Shaping a minibinder against the UNC5B ZU5 domain

How can a small helical protein fit a surface where hydrophobic side chains on strands lie among polar groups and charged loops? That was the problem posed by the ZU5 domain of the mouse netrin receptor UNC5B. All structures and outcomes here were computed, with no affinity measurements behind them.

The target sequence: SSVSGTFGCLGGRLSLPGTGVSLLVPNGAIPQGKFYDLYLHINKAESTLPLSEGSQTVLSPSVTCGPTGLLLCRPVVLTVPHCAEVIAGDWIFQLKTQAHQGHWEEVVTLDEETLNTPCYCQLEAKSCHILLDQLGTYVFMGES

The starting binder, of 74 residues: MESARERLRRVYRAYRGDPRRLNRFAALRIVVAAGLDDPDSEAFRLYDELMDKAAAGVPIDLDEYIARLERLAR

Co-folded model of the target and the binder:
Amino acid sequence: SSVSGTFGCLGGRLSLPGTGVSLLVPNGAIPQGKFYDLYLHINKAESTLPLSEGSQTVLSPSVTCGPTGLLLCRPVVLTVPHCAEVIAGDWIFQLKTQAHQGHWEEVVTLDEETLNTPCYCQLEAKSCHILLDQLGTYVFMGES
Amino acid sequence: MESARERLRRVYRAYRGDPRRLNRFAALRIVVAAGLDDPDSEAFRLYDELMDKAAAGVPIDLDEYIARLERLAR
């Protein structure tokens, strides 16, 4: 699944129908007078997922919003589905991104936000909403 | 697990010295509560206000913001 579109300063939304995956580009995220071709797709190959180590497991599809590495004037919101129920005390939730070399790096752990945390995720019962400054590839992980 | 309201206040306290990060949190909460599909909506106007205040380095009134957000979430 993939979708793409051309966006200007008014922004807009890319959605993958039937998947629960979307990218919201707010007004002002793209400077006046500029246009970007943005895309959004679900990575289906298992090789595009972080390895499950110890008690960690993958809770969402791996999703790419691009162009990879693009920085915008206002953050965008990536929404992904997840398969974990949000219950007290049983899961530690992590957002990971894929670095240039293909390695997965932690962006945030939901229970450990501090002044130095680079972004914030809002976890809902079936969806995770992710505020992003930089477009790229993201996956939601859990540790029980 | 921390309740949603407790987490909101904790994150806001952690970010209150950094309006740009506070705005990131605030923007996400608005999207979750109301979406941004209608540029003429109260949600969109609040979002724009937050982004402008972040750019200017102006903090928000946390209690006022929480009250507005809770109305949007209904």
């Amino acid at each position: 699944s993939s979708v793409s579109g051309t966006f200007g300063c008014l922004g807009g939304r890319l959605s993958l129908p039937g998947t629960g995956v979307s990218l919201l580009v707010p007004n002002g995220a793209i400077p006046q007078g500029k246009f970007y071709d943005l895309y959004l797709h679900i990575n289906k190959a298992e090789s595009t997922l972080p390895l499950s180590e110890g008690s960690q497991t993958v809770l969402s599809p791996s999703v790419t919003c691009g162009p990879t590495g693009l920085l915008l004037c206002r953050p965008v919101v990536l929404t992904v589905p997840h398969c974990a129920e949000v219950i007290a005390g049983d899961w530690i939730f992590q957002l990971k991104t894929q670095a240039h070399q293909g390695h997965w790096e932690e962006v945030v752990t939901l229970d450990e936000e501090t002044l130095n945390t680079p972004c914030y995720c809002q976890l809902e019962a079936k969806s995770c909403h992710i505020l992003l400054d930089q477009l790229g590839t993201y996956v939601f992980m859990g540790e029980s | 697990m921390e309740s949603a309201r407790e987490r909101l206040r904790r994150v806001y306290r952690a970010y209150r010295g950094d309006p740009r990060r506070l705005n990131r949190f605030a923007a996400l909460r608005i999207v979750v509560a109301a979406g941004l599909d209608d540029p003429d909506s109260e949600a969109f106007r609040l979002y724009d206000e937050l982004m402008d205040k972040a750019a200017a380095g102006v903090p928000i009134d946390l209690d006022e913001y929480i009250a507005r957000l809770e109305r949007l979430a209904r």

A script mutated the binder, each time working from the best design so far, the baseline.

The first mutant was Arg29→His/Met51→Ile/Glu70→Arg. Arg29, on helix 2, had touched target Gln122, and Met51, on helix 3, target Arg74; Glu70, on helix 4, had no steady partner. The complex was predicted to form about as readily as before. In a shifted pose, His29 hydrogen-bonded to Gln122 and Ile51 met target Pro75, apparently an even exchange. The baseline stayed.

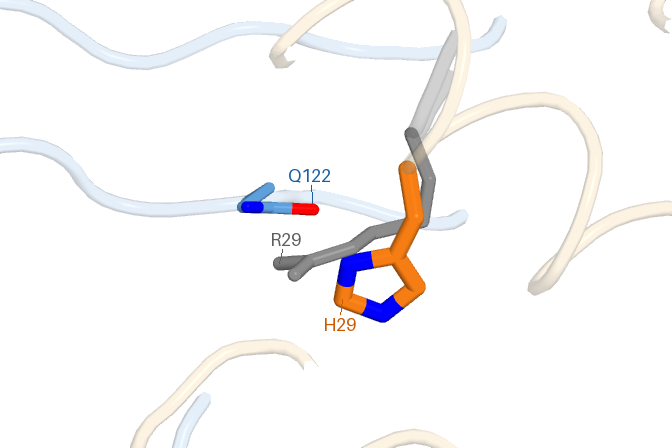
Arg29→His beside target Gln122, with the old side chain gray, the new one orange and the target blue. The close-ups each come from a single predicted structure, whose polar contacts are dashed; the text follows the consensus of the predictions, so the two can differ.

Next came Leu36→Tyr/Asp48→Asn. Loop residue Leu36 had rested on target Leu24, while Asp48, on helix 3, formed a salt bridge with target Arg74. The modelled grip tightened, and this became the baseline. As the pose shifted, Tyr36 spread over target Arg13, Leu24, Val77 and His129, hydrogen-bonding to the histidine. Asn48, whose amide can donate hydrogen bonds as aspartate cannot, bonded to the backbone of target Asn27. Either could have helped.

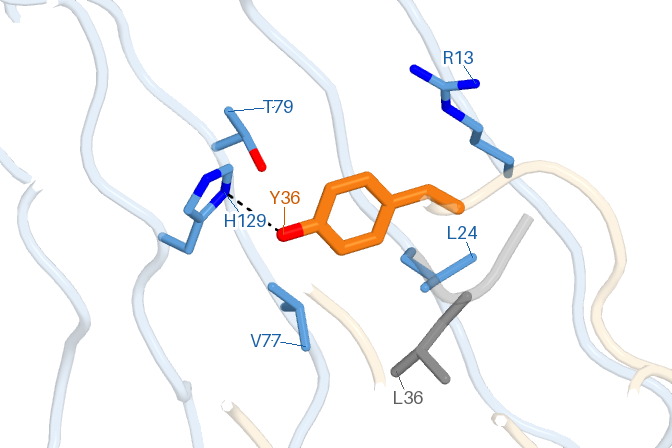
Leu36→Tyr among target Arg13, Leu24, Val77, Thr79 and His129, with the old binder laid onto the new pose.

Phe25→Tyr added a hydroxyl to a helix 2 ring lying against target Pro118. The computed complex was about as strong, so the baseline stood. Tyr25 kept that contact, suggesting the hydroxyl was tolerated but added little.

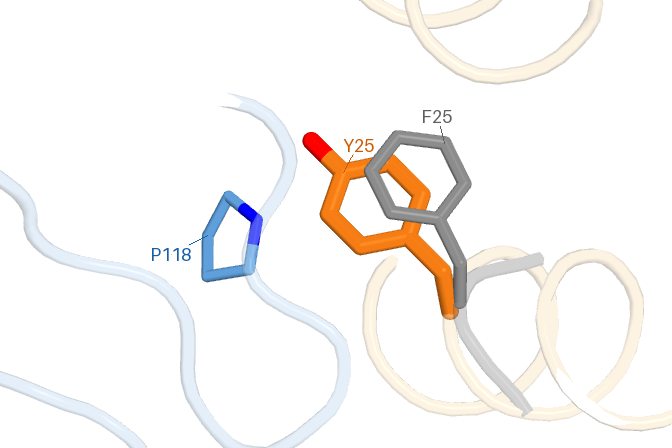
Phe25→Tyr beside target Pro118.

Phe25→Trp/Tyr47→Ile changed that same ring and a helix 3 tyrosine, which had touched target Pro26 and Leu131 and hydrogen-bonded to the backbone of Pro75. The pair greatly weakened predicted binding and was dropped. No reliable pose emerged. Tryptophan may have been too bulky, or isoleucine a poor substitute for the tyrosine's ring and hydroxyl.

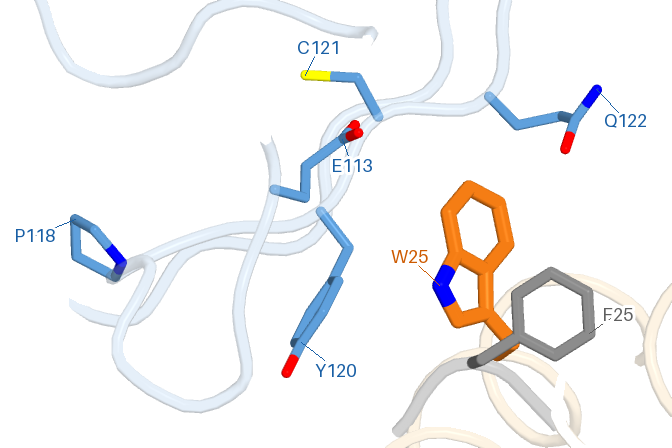
Phe25→Trp with target Glu113, Pro118, Tyr120, Cys121 and Gln122.

Arg10→His/Tyr36→Ser replaced a helix 1 arginine, by then without a steady partner, and the loop tyrosine lying over target Leu24 and its neighbors. Relative to the baseline, predicted binding improved, and both were kept. Neither new residue made a lasting contact, but binder Val31, Asp37 and Pro39 gained target Leu24, Arg13 and Leu10, respectively. Perhaps the small serine let its neighbors settle closer.

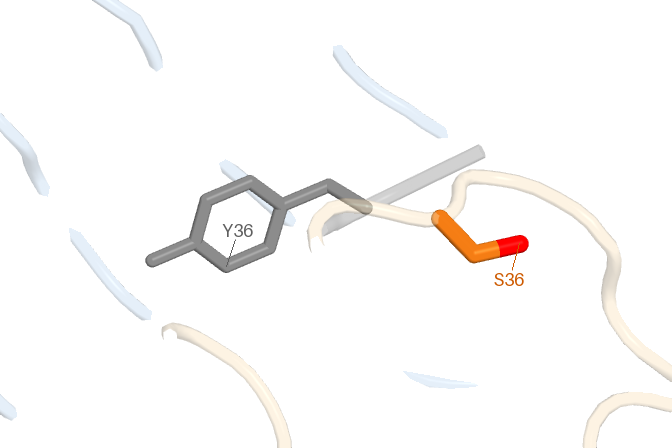
Tyr36→Ser, with the old binder laid onto the new pose and no target residue near enough to draw.

In Arg29→Thr/Tyr47→Phe, the arginine had touched target Gln122, and the tyrosine target Pro26, Arg74 and the Pro75 backbone. This complex was expected to form less readily and was set aside. The pose was different: Thr29 had no steady partner, and Phe47 lay against target Pro75 and Leu131 without the hydrogen bond. Lost reach or the missing hydroxyl could have been responsible.

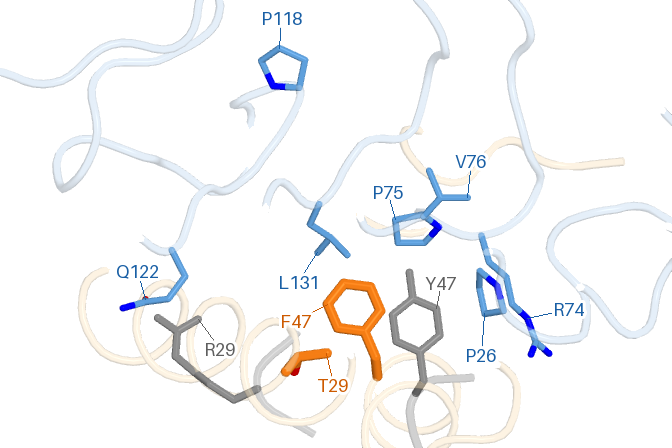
Arg29→Thr/Tyr47→Phe with target residues including Pro26, Arg74, Pro75, Gln122 and Leu131.

Ala14→Arg/Ser36→Tyr/Ala73→Leu followed. Ala14, on helix 1, had grazed target Leu115; Ser36 and helix 4's Ala73 had no regular contacts. The predicted grip tightened, and all three were carried forward. Arg14 reached target Glu113, plausibly suiting that acidic loop, while Tyr36 touched target Leu24 and hydrogen-bonded to Thr79. The pose shifted, and binder Arg7 engaged target Gln122, Leu123 and Glu124. Since gains had accompanied both adding and removing Tyr36, its own value remained unclear.

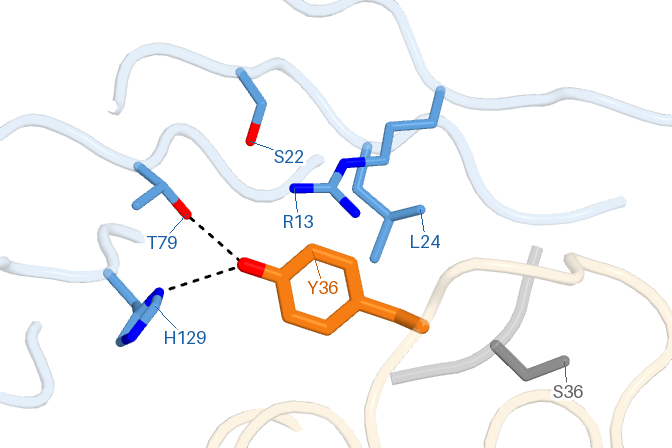
Ser36→Tyr among target Arg13, Ser22, Leu24, Thr79 and His129.

Then came His10→Arg/Phe25→Tyr/Leu28→Phe. His10 had brushed target Cys119, and Phe25 now lay on target Cys119, Tyr120 and Leu131. Leu28, on helix 2, sat against target Val77, Cys121, Gln122 and Leu131. The modelled complex was about as stable, and the baseline remained. Phe28 additionally reached target Tyr120, His129 and Ile130, but Tyr25 kept only Tyr120 and Arg10 had no steady partner. Gains and losses may have cancelled.

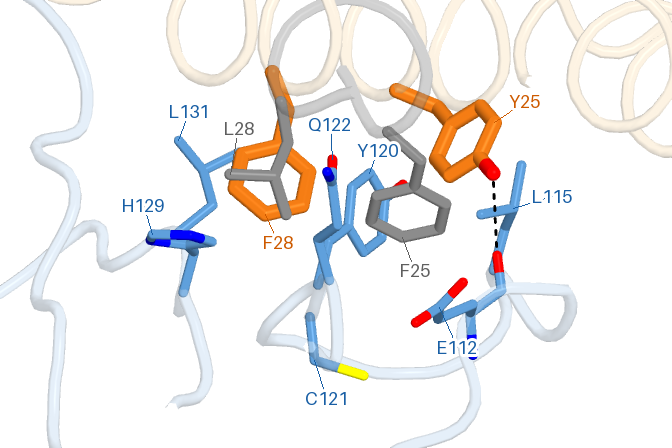
Phe25→Tyr/Leu28→Phe with target residues including Tyr120, Cys121, Gln122, His129 and Leu131.

In Arg14→Asn/Pro39→Leu/Phe44→Val, Arg14 had touched target Glu113, loop residue Pro39 had skimmed the target around Gly11 and Asn27, and helix 3's Phe44 had covered target Leu24 and Pro26. Together they sharply weakened predicted binding and were discarded. In a shifted pose, Asn14 hydrogen-bonded to Glu113, Leu39 met target Gly11 and Gly12, and Val44 touched only Asn27. Losing a charge and an aromatic ring may have outweighed those contacts.

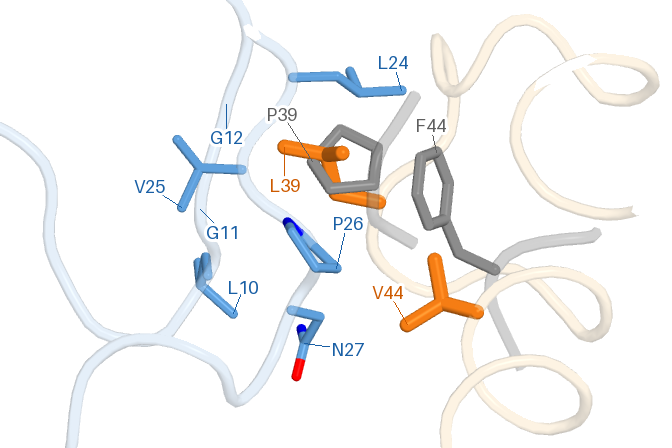
Pro39→Leu/Phe44→Val with target Leu10 to Gly12 and Leu24 to Asn27.

Leu28→Phe was then made alone, replacing the leucine seated on target Val77, Cys121, Gln122 and Leu131. It improved computed binding and joined the baseline. The ring kept those partners and added target Tyr120, His129 and Ile130, probably covering the strand surface more fully. By inference, Arg10, Tyr25 or both had masked this benefit earlier.

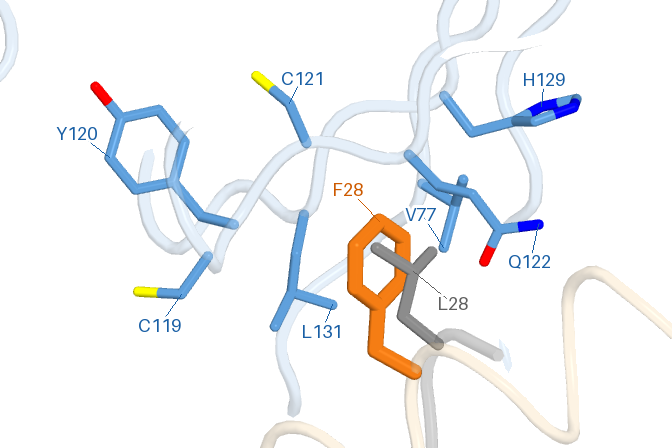
Leu28→Phe against target Val77, Cys119 to Gln122, His129 and Leu131.

Ala26→Ile/Arg29→Ser altered helix 2, where Ala26 had no steady partner and Arg29 now hydrogen-bonded to the backbone of target Cys119. The complex was predicted to form less readily, and neither was kept. The pose shifted, Ile26 found no partner, and Ser29 only grazed target Tyr120 and Gln122. Like threonine, serine may have been too short where histidine had sufficed, though none was tested alone.

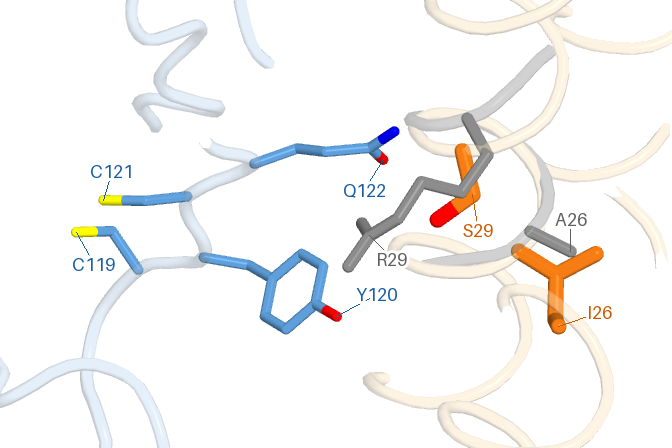
Ala26→Ile/Arg29→Ser beside target Cys119 to Gln122.

Pro39→Val replaced a proline that touched target Leu10 and hydrogen-bonded through its backbone to target Asn27. The modelled grip loosened, so proline stayed. Val39 lost both contacts and met target Gly12 instead. Proline's rigidity may have held the loop in a useful shape.

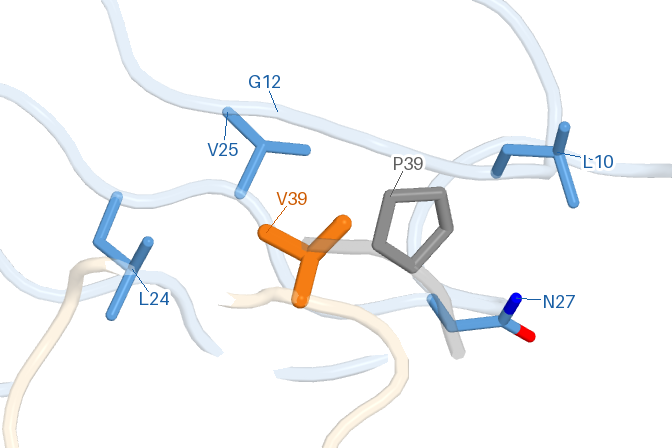
Pro39→Val with target Leu10, Gly12, Leu24, Val25 and Asn27.

Asn48→Asp reversed an earlier mutation, at a residue hydrogen-bonded to target Arg74 and the Asn27 backbone. Owing to this change, the predicted complex weakened, and asparagine was retained. Asp48 regained its salt bridge to Arg74 but lost Asn27, suggesting that a hydrogen-bond donor was worth more here than a charge.

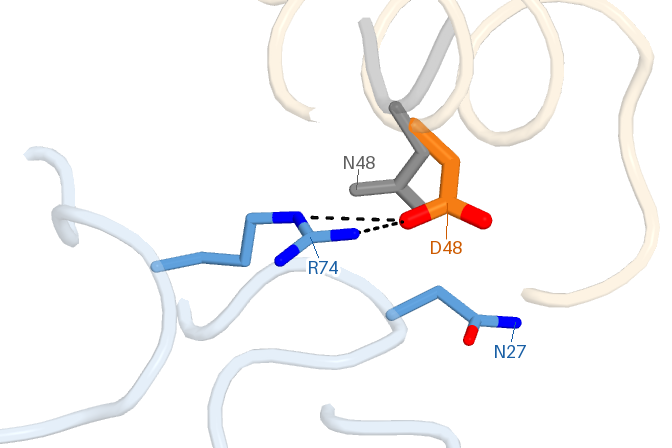
Asn48→Asp with target Asn27 and Arg74.

In Phe25→Met/Val32→His/Asp52→Gln, Phe25 had lain on target Cys119, Tyr120 and Leu131, and helix 2's Val32 on target Gln122 and His129. Asp52, on helix 3, had formed a salt bridge with target Arg74. The combination severely weakened predicted binding and was rejected. Without a dependable pose, the loss of a ring, a small hydrophobic group and a charge all remained possible causes.

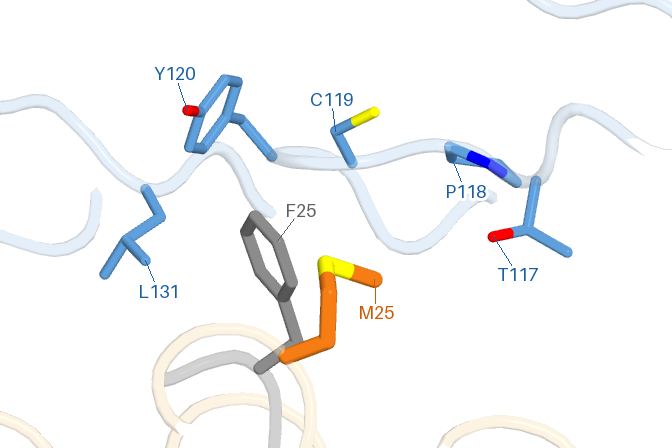
Phe25→Met with target Thr117 to Tyr120 and Leu131.

Arg24→Phe/Tyr47→Glu replaced a helix 2 arginine that touched target Leu131 and paired with Asp133, and the tyrosine contacting target Pro26, Arg74 and Pro75. Expected binding fell far below the baseline, which stood. No pose could be trusted, but breaking a salt bridge or putting a carboxylate against prolines could each have been costly.

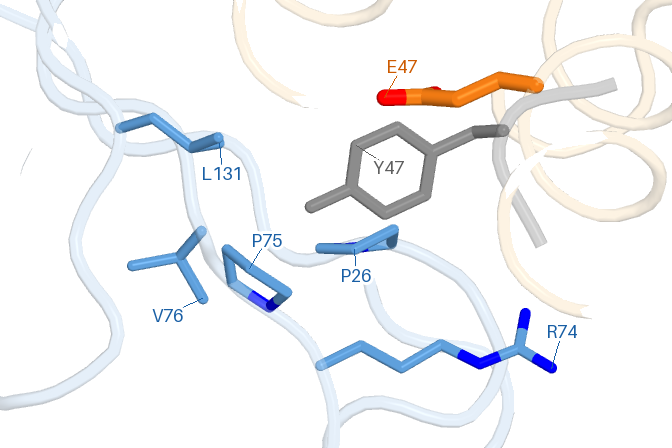
Tyr47→Glu with target Pro26, Arg74, Pro75, Val76 and Leu131.

Pro39→Phe/Asp52→Trp put large rings in place of the proline at target Leu10 and Asn27 and the aspartate paired with target Arg74. The complex was predicted to form far less readily, and the mutant was dropped. No convincing pose was found; a distorted loop or the lost salt bridge may have been responsible.

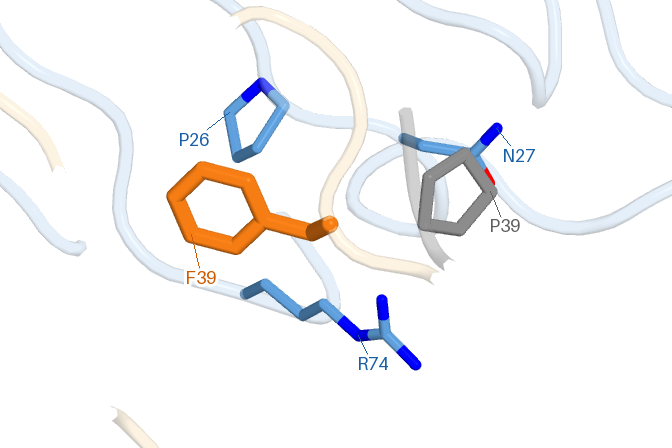
Pro39→Phe with target Pro26, Asn27 and Arg74, the old binder laid onto the new pose.

The best design was therefore the baseline reached with Leu28→Phe alone. Relative to the start it carried Arg10→His/Ala14→Arg/Leu28→Phe/Leu36→Tyr/Asp48→Asn/Ala73→Leu, and its predicted binding was far better, with a confidently modelled interface.

Its sequence: MESARERLRHVYRRYRGDPRRLNRFAAFRIVVAAGYDDPDSEAFRLYNELMDKAAAGVPIDLDEYIARLERLLR

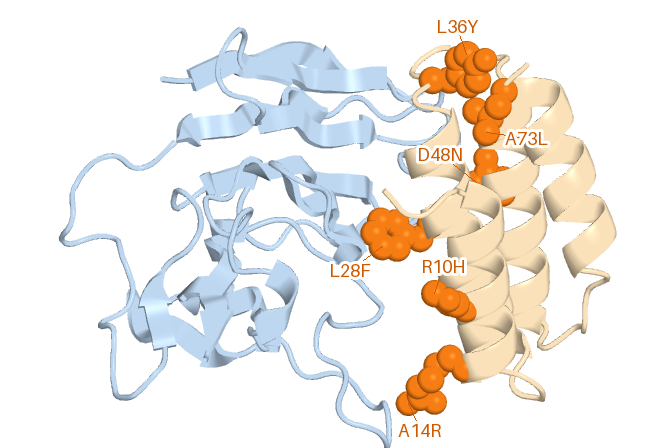
The final complex, target pale blue and binder pale orange, with side chains that differ from the start as orange spheres.

What did this target want? At the center, the predictions favored hydrophobic side chains on binder helix 2: Phe28 against the strands around target Val77, Cys121 and Leu131, flanked by binder Phe25, Val31 and Val32. On helix 3, they favored an amide at position 48 linking target Asn27 and Arg74, and in the preceding loop, proline at 39. Single mutations supported the choices at 28, 39 and 48.

Less directly, the predictions favored binder Phe44 and Tyr47 over target Pro26, with the tyrosine bonding to the target's Pro75 backbone. They also favored complementary charges around the edge: binder Arg14 with target Asp111 and Glu113, binder Arg24 with target Asp133, and binder Asp52 with target Arg74. Binder His10, Tyr36 and Leu73 ended without steady contacts or individual credit. The predictions argued against valine at 39, aspartate at 48, and combinations that shortened residue 29, stripped the interface's aromatic rings at 25, 44 or 47, or removed those edge charges.